User: The target is a SnoaL-like domain-containing protein from Streptomyces.

Target sequence: MGAARRMMDNGQEISGRKVWITMSEHPDCALVRRGYTAFAAGDMNTLSELITADAVYHVPGDNILSGHHKGRDAILELFRRMGEETAGTMQIQLEAVLADGRGHVMSFHTARADRGDRGIEIRQGLFFRIVGGKVTDIDECVEDIEEENTFWR

Starting binder: RRRRRRRRRRERRRRKRRILRALERIERRLEREEDGGEDDDDEDEESLETVATEARAFLEKMSPDQLDRMIDVLERMFPDEMEELEAEEQ

The two are predicted to dock like this:
């Protein structure tokens, strides 16, 4: 059992020699970081590549974004709406990414944005399920649901 | 009113601790697998402390409803880790 795990972690052979490719973090964590970078850049093409066609994103609370956004197109529309409603002021600071190595990832970030005369600075956590190198589920948690509801109403 | 508030506060603290233990277990599992099963105290310890500090800060302001939702998500997405944690509490 331990030997099998080492063989999976030994990296890839390149040019016929055994080459250990050192990863600074697990590939699932790297995938999630790519998602954050793409979201910050408004890169919908990259976001589309990272998410399965039938993925679901759950937004908590009772506001204009709340609910289950079912399907890749609905999730991309959710992201587009976030940018539109905040007039491009949304900033996300990724603070931590944790993975179990079996297709689950938790991330923490601080979101800052303006929406008309409202402003928000709030910590959020996202939970990801990854299957076959693509995200199938995203569940959002926030540190203060009443503040989030007020900002997005 | 006061008794209800103290009970809710105690329940919230229990939930925060359970979430923190789950997150630490998930992170330790990942870091052990990347190192090939060897313990590297210097780098692994620094990484674990940094994430645990940010996780604690995140949870400090989290509402009771959001803590319950986070636990539900953890049980759905990380069932093995949550089951192992529950078994250890027995």
């Amino acid at each position: 059992m331990g030997a099998a795990r080492r063989m999976m972690d030994n990296g890839q052979e390149i040019s016929g020699r055994k080459v250990w490719i050192t990863m600074s973090e697990h590939p699932d964590c790297a995938l999630v970081r790519r998602g954050y970078t793409a979201f910050a850049a408004g890169d919908m093409n990259t976001l589309s590549e990272l998410i399965t066609a039938d993925a679901v994103y759950h937004v908590p609370g009772d506001n204009i974004l709340s609910g289950h956004h079912k399907g890749r197109d609905a999730i991309l529309e959710l992201f587009r709406r976030m940018g539109e409603e905040t007039a491009g002021t949304m900033q996300i600071q990724l603070e931590a990414v944790l993975a179990d190595g079996r297709g689950h990832v938790m991330s923490f970030h601080t979101a800052r944005a303006d929406r008309g005369d409202r402003g928000i600075e709030i910590r959020q956590g996202l939970f990801f399920r990854i299957v076959g190198g693509k995200v199938t589920d995203i569940d959002e948690c926030v540190e203060d649901i009443e503040e989030e509801n007020t900002f997005w109403r | 009113r006061r008794r209800r508030r103290r009970r809710r506060r105690r329940e919230r603290r229990r939930r925060k601790r359970r979430i923190l233990r789950a997150l630490e277990r998930i992170e330790r599992r990942l870091e052990r697998e990347e190192d090939g099963g060897e313990d590297d105290d210097d780098e692994d310890e620094e990484s674990l402390e940094t994430v645990a500090t940010e996780a604690r800060a995140f949870l400090e302001k989290m509402s009771p409803d959001q803590l319950d939702r986070m636990i539900d998500v953890l049980e759905r997405m990380f069932p093995d880790e949550m089951e192992e944690l529950e078994a250890e509490e027995q």

Advisor: All structures and binding outcomes here are computed predictions, not measurements.

User: Does A55T/E81D make the binder stick better to the target?

Advisor: No, predicted binding is worse. In the starting design, our template, binder A55 rests against target F108, and binder E81 lies near the like-charged target D100. Threonine may crowd the first site, while aspartate keeps the unfavorable charge at the second. The variant has no reliable pose in which to check this.

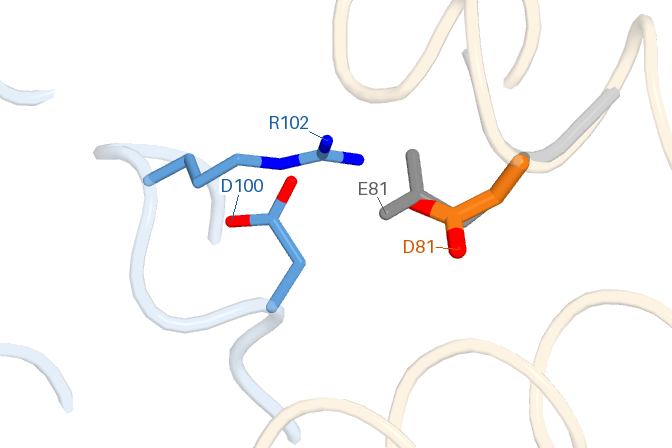
E81D overlaid on the template's pose near target D100 and R102, with the old side chain gray, the new one orange and target residues blue. These views use one predicted model apiece and draw its polar contacts as dashes; only those that persist from model to model count as bonds in the text.

User: What does E34M/F58K do to affinity?

Advisor: It reduces predicted affinity. Binder E34 only grazes target S24 to H26, but F58, in the binder's second helix, nestles against target F108, R123 to G125 and E143. Lysine there trades a broad aromatic face for a flexible, charged chain. That is a plausible cost, though the new contacts are uncertain.

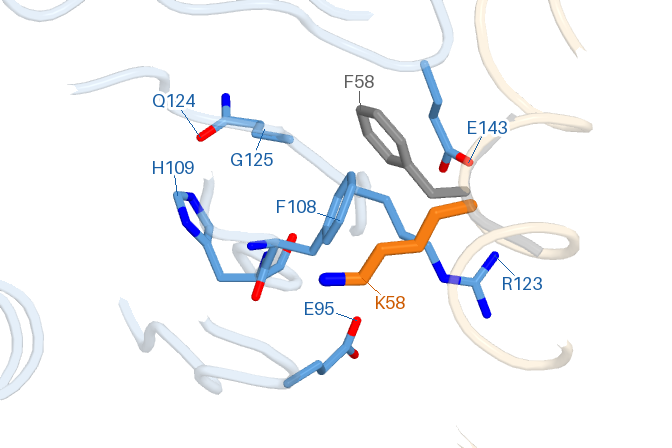
F58K overlaid on the template's pose near target F108, R123 and E143.

User: Is I26K/L74Y predicted to be the better binder?

Advisor: No, it is predicted worse, with no dependable placement. Binder I26 brushes target A99, and binder L74 leans on target F127. Both changes bring polar groups to nonpolar contacts, and tyrosine adds bulk, so either could be responsible.

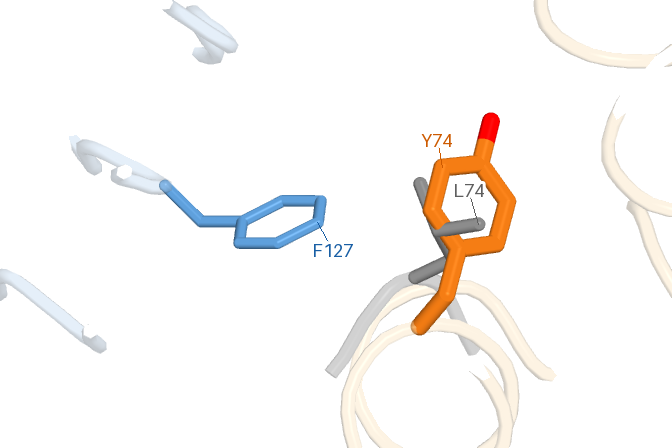
L74Y overlaid on the template's pose beside target F127.

User: Could M62L/Q66I give the binder a tighter hold?

Advisor: No, the modeled hold is looser. Binder loop residue M62 lies against target E143, sharing a backbone hydrogen bond, and binder Q66 meets target I145. Branched side chains might fit this turn poorly, but the pose is too uncertain to tell.

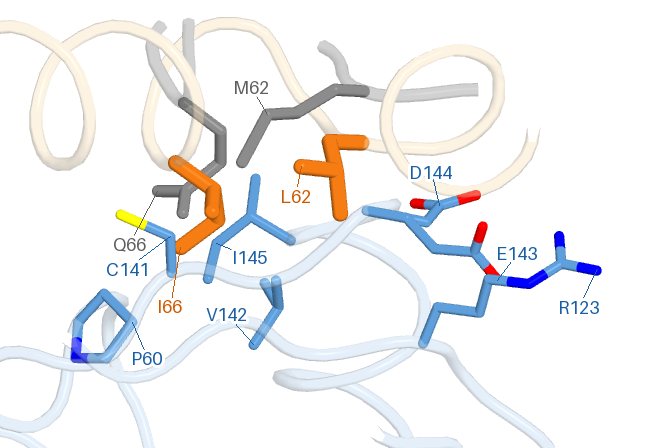
M62L/Q66I overlaid on the template's pose near target E143 and I145.

User: Is R29L/E54K likely to strengthen binding?

Advisor: No, it is predicted to weaken it. Binder R29 sits near the like-charged target R102, and binder E54 skims target E95 and A96. Removing like charges sounds helpful, yet no convincing complex emerges, and the old contacts don't explain why.

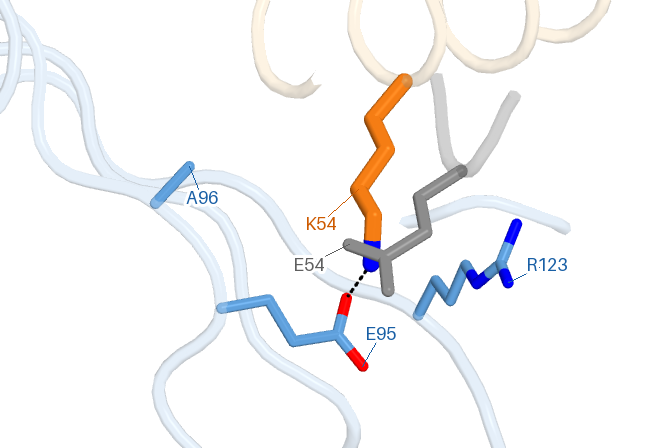
E54K near target E95, A96 and R123.

User: Does E34D/E54D help the binder stick?

Advisor: No, computed binding is worse. Both binder glutamates make only glancing contact, E34 around target E25 and E54 around target E95. Aspartate shortens each while keeping a negative charge near an acidic neighbor. With no trustworthy pose, the cause stays unclear.

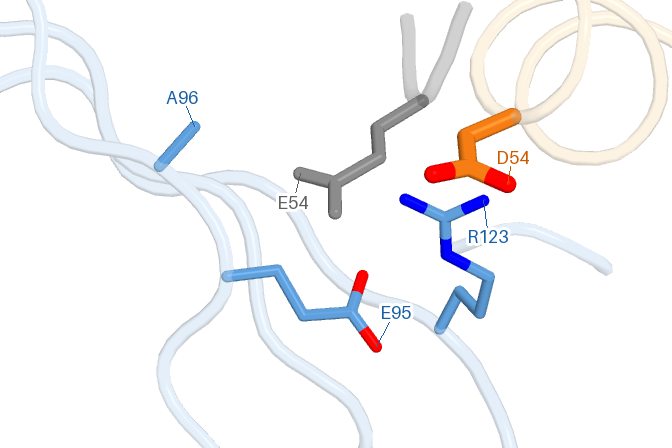
E54D near target E95, A96 and R123.

User: How does I26Y/F58Y affect affinity?

Advisor: It lowers predicted affinity and leaves the binder's placement in doubt. Tyrosine keeps the ring of binder F58, but its hydroxyl may not fit the site around target F108 and G125. The bulkier binder residue 26, formerly just reaching target A99, could also be the problem.

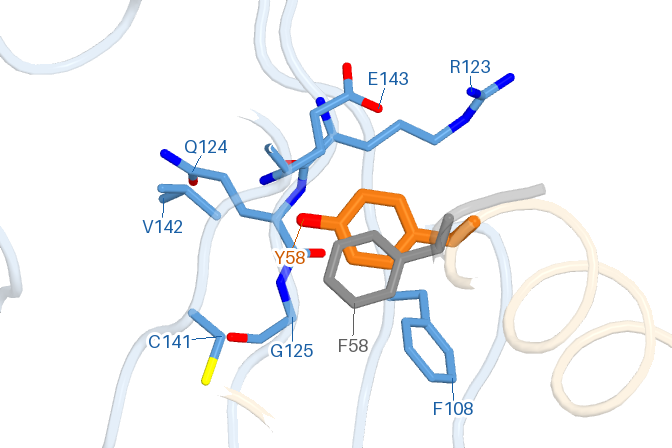
F58Y overlaid on the template's pose near target F108, R123 and G125.

User: Is I26D/L30F a better binder?

Advisor: No, it is predicted worse. In the binder's first helix, L30 rests on target A99, which I26 lightly touches. A charge and a large ring may suit this small nonpolar spot poorly, though no firm pose supports that inference.

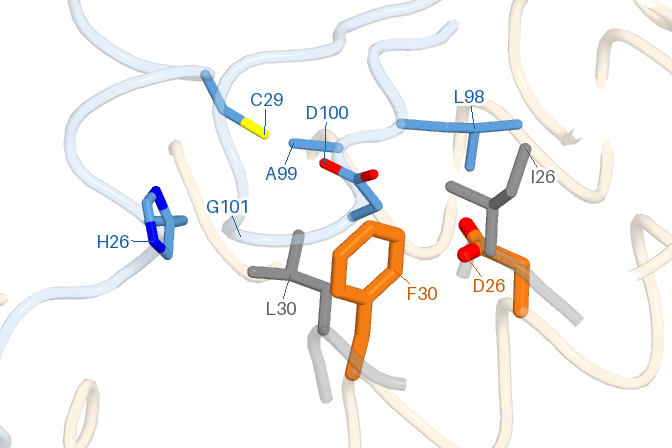
I26D/L30F overlaid on the template's pose near target L98, A99 and D100.

User: Could E34M/M77Y tighten the hold?

Advisor: Yes, the predicted hold is far tighter, and this becomes the template. Binder M77, in the third helix, contacts target H104, F127 and F128 and hydrogen-bonds to H104 through its backbone. Y77 keeps all that, reaches target R129, and hydrogen-bonds to both the side chain and backbone of target D139. A ring tipped with a hydroxyl seems well suited to this partly aromatic, partly charged surface.

Binder M34 also settles against target H26, which glutamate only grazed, so credit can't be divided. Elsewhere, binder A57 gains contact with target R123, while binder M62 loses its backbone bond to target E143.

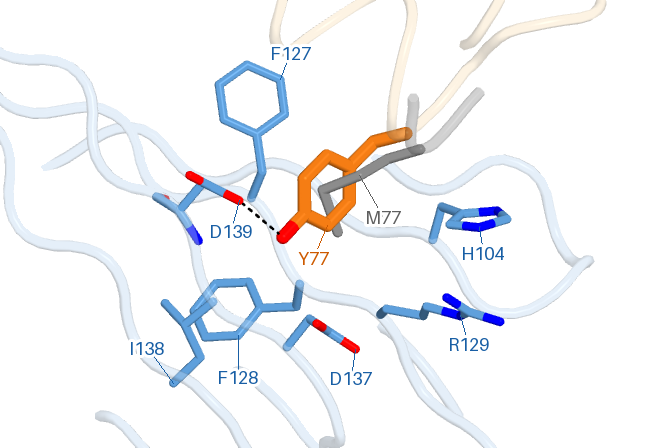
M77Y among target H104, F127, R129 and D139.

User: Is L30E/V73M likely to strengthen binding?

Advisor: No, it is predicted to be neutral, so the template stays. Binder residue 30 shifts from target H26 and A99 to L98. Binder M73 keeps valine's contacts with target F127 and D139 but loses C141. Binder L23 and E27 regain contacts with target M106 and L98, respectively, perhaps offsetting the losses.

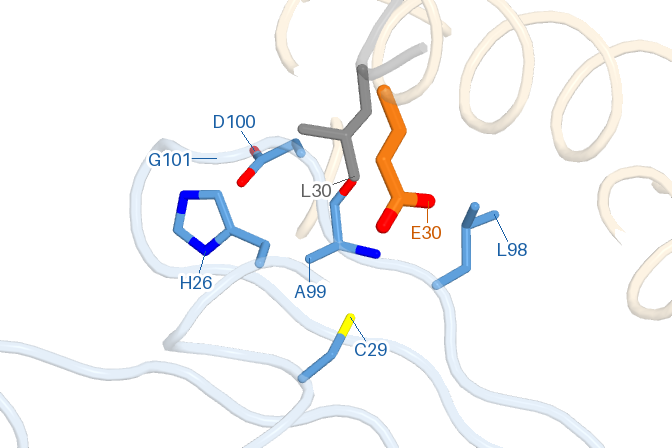
L30E near target H26, L98 and A99.

User: Does L23S/A57L make the binder stick better?

Advisor: No, predicted binding is far worse. Binder L23 presses against target F108, whereas small, polar serine hardly reaches the hydrophobic patch of target L98, M106 and F108. Lost nonpolar contact is a likely cost. Binder L57 still meets target R123 as alanine does, but its bulk may contribute.

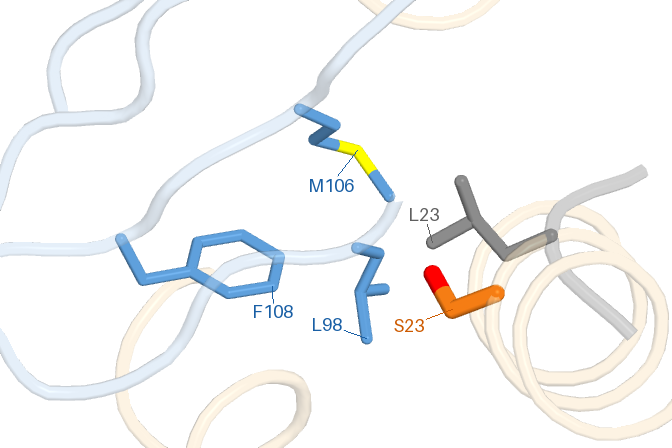
L23S beside target L98, M106 and F108.

User: What does A55T/R69T do to affinity?

Advisor: It sharply reduces predicted affinity. Binder R69 hydrogen-bonds to target H58 and lies against P60, while threonine makes no lasting contact, probably because it is too short. Binder T55 still touches target F108, but A55T also appears in an earlier weaker design, so it may share the blame.

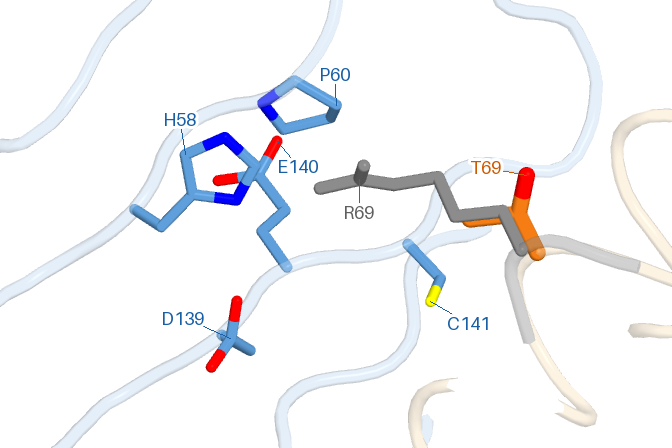
R69T near target H58, P60 and D139.

User: Is F58Q/E81S predicted to bind better?

Advisor: No, it is predicted far worse, with no credible pose. Glutamine removes the binder ring that spans target F108, R123 to G125 and C141 to E143. Serine ends binder E81's proximity to the like-charged target D100, but also gives up its salt bridge to target R102. Either loss could matter.

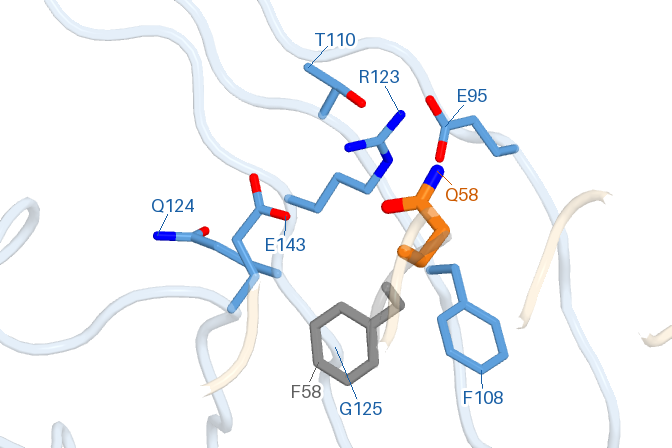
F58Q overlaid on the template's pose near target F108, R123 and E143.

User: Could F58V/Y77F give a tighter hold?

Advisor: No, the computed hold is far looser, and the binder finds no clear position. Valine is hydrophobic but probably too small to cover binder F58's site by target F108. Phenylalanine at binder 77 lacks the hydroxyl available to bond with target D139. Their separate costs are unknown.

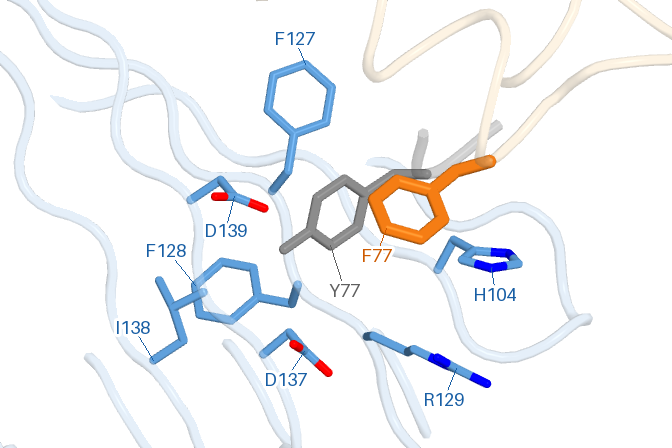
Y77F near target F127, R129 and D139.

User: Is T50N/E54A likely to strengthen binding?

Advisor: Yes, it is predicted to, and it becomes the template. Binder E54 lies against target A96 and the like-charged E95, whereas A54 contacts target F108. Binder N50 just brushes target A96, where threonine has no stable contact, and binder L23 loses touch with F108.

A small, neutral residue at 54 may relieve repulsion while fitting beside the ring, consistent with lysine and aspartate both appearing in weaker designs. Still, nothing separates its effect from that of T50N.

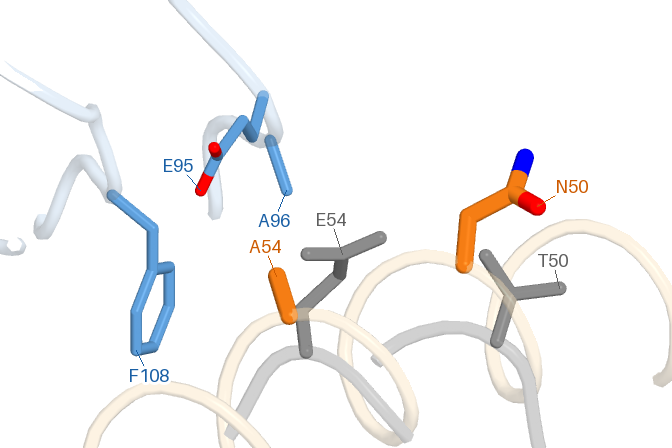
T50N/E54A near target E95, A96 and F108.

User: Does K61R/I71V make the binder stick better?

Advisor: No, predicted binding stays roughly where it is, and the template is unchanged. Binder loop residue K61 lies against target E143, and arginine keeps the charge with a fainter contact. Neither isoleucine nor valine at binder 71 consistently touches the target, which fits the similar result.

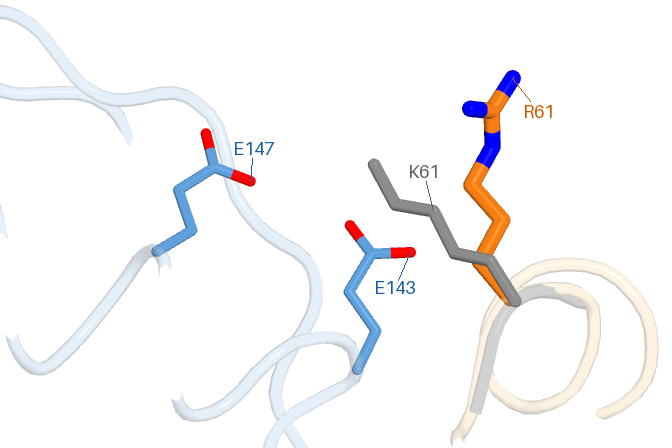
K61R near target E143 and E147.

User: Which design is best overall?

Advisor: The one carrying E34M/T50N/E54A/M77Y, which has a confidently modeled interface and is predicted to bind far better than the start.

Final binder: RRRRRRRRRRERRRRKRRILRALERIERRLEREMDGGEDDDDEDEESLENVATAARAFLEKMSPDQLDRMIDVLERYFPDEMEELEAEEQ

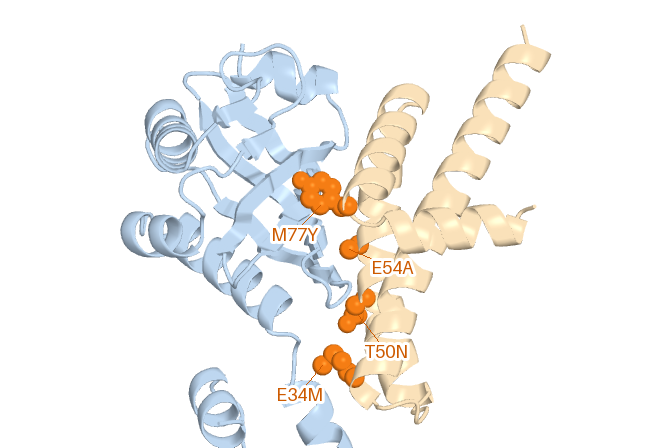
The final complex, with the target pale blue, the binder pale orange and the changed side chains as orange spheres.

User: What does this target want from a binder?

Advisor: The predictions favor nonpolar coverage of the target's strands, with hydrogen bonds alongside. Binder F58 sits by target F108 and G125, and every design replacing it fares worse. Binder L23 and I26 cover target L98, small A54 and A55 meet target F108, and binder M70, V73, L74 and F78 surround target F127. Binder M34 adds a contact with target H26.

On the polar side, they favor tyrosine at binder 77, bonding to target D139, and a long arginine at binder 69, reaching target H58 and D139. Binder R76 and E81 form salt bridges with target D139 and R102, respectively.

They argue against shrinking binder 23, 58 or 69, dropping the hydroxyl at 77, putting threonine at 55, or leaving a charge at 54. Binder 30, 61, 71 and 73 appear more tolerant. Since every change comes paired with another, these preferences for individual positions remain inferences.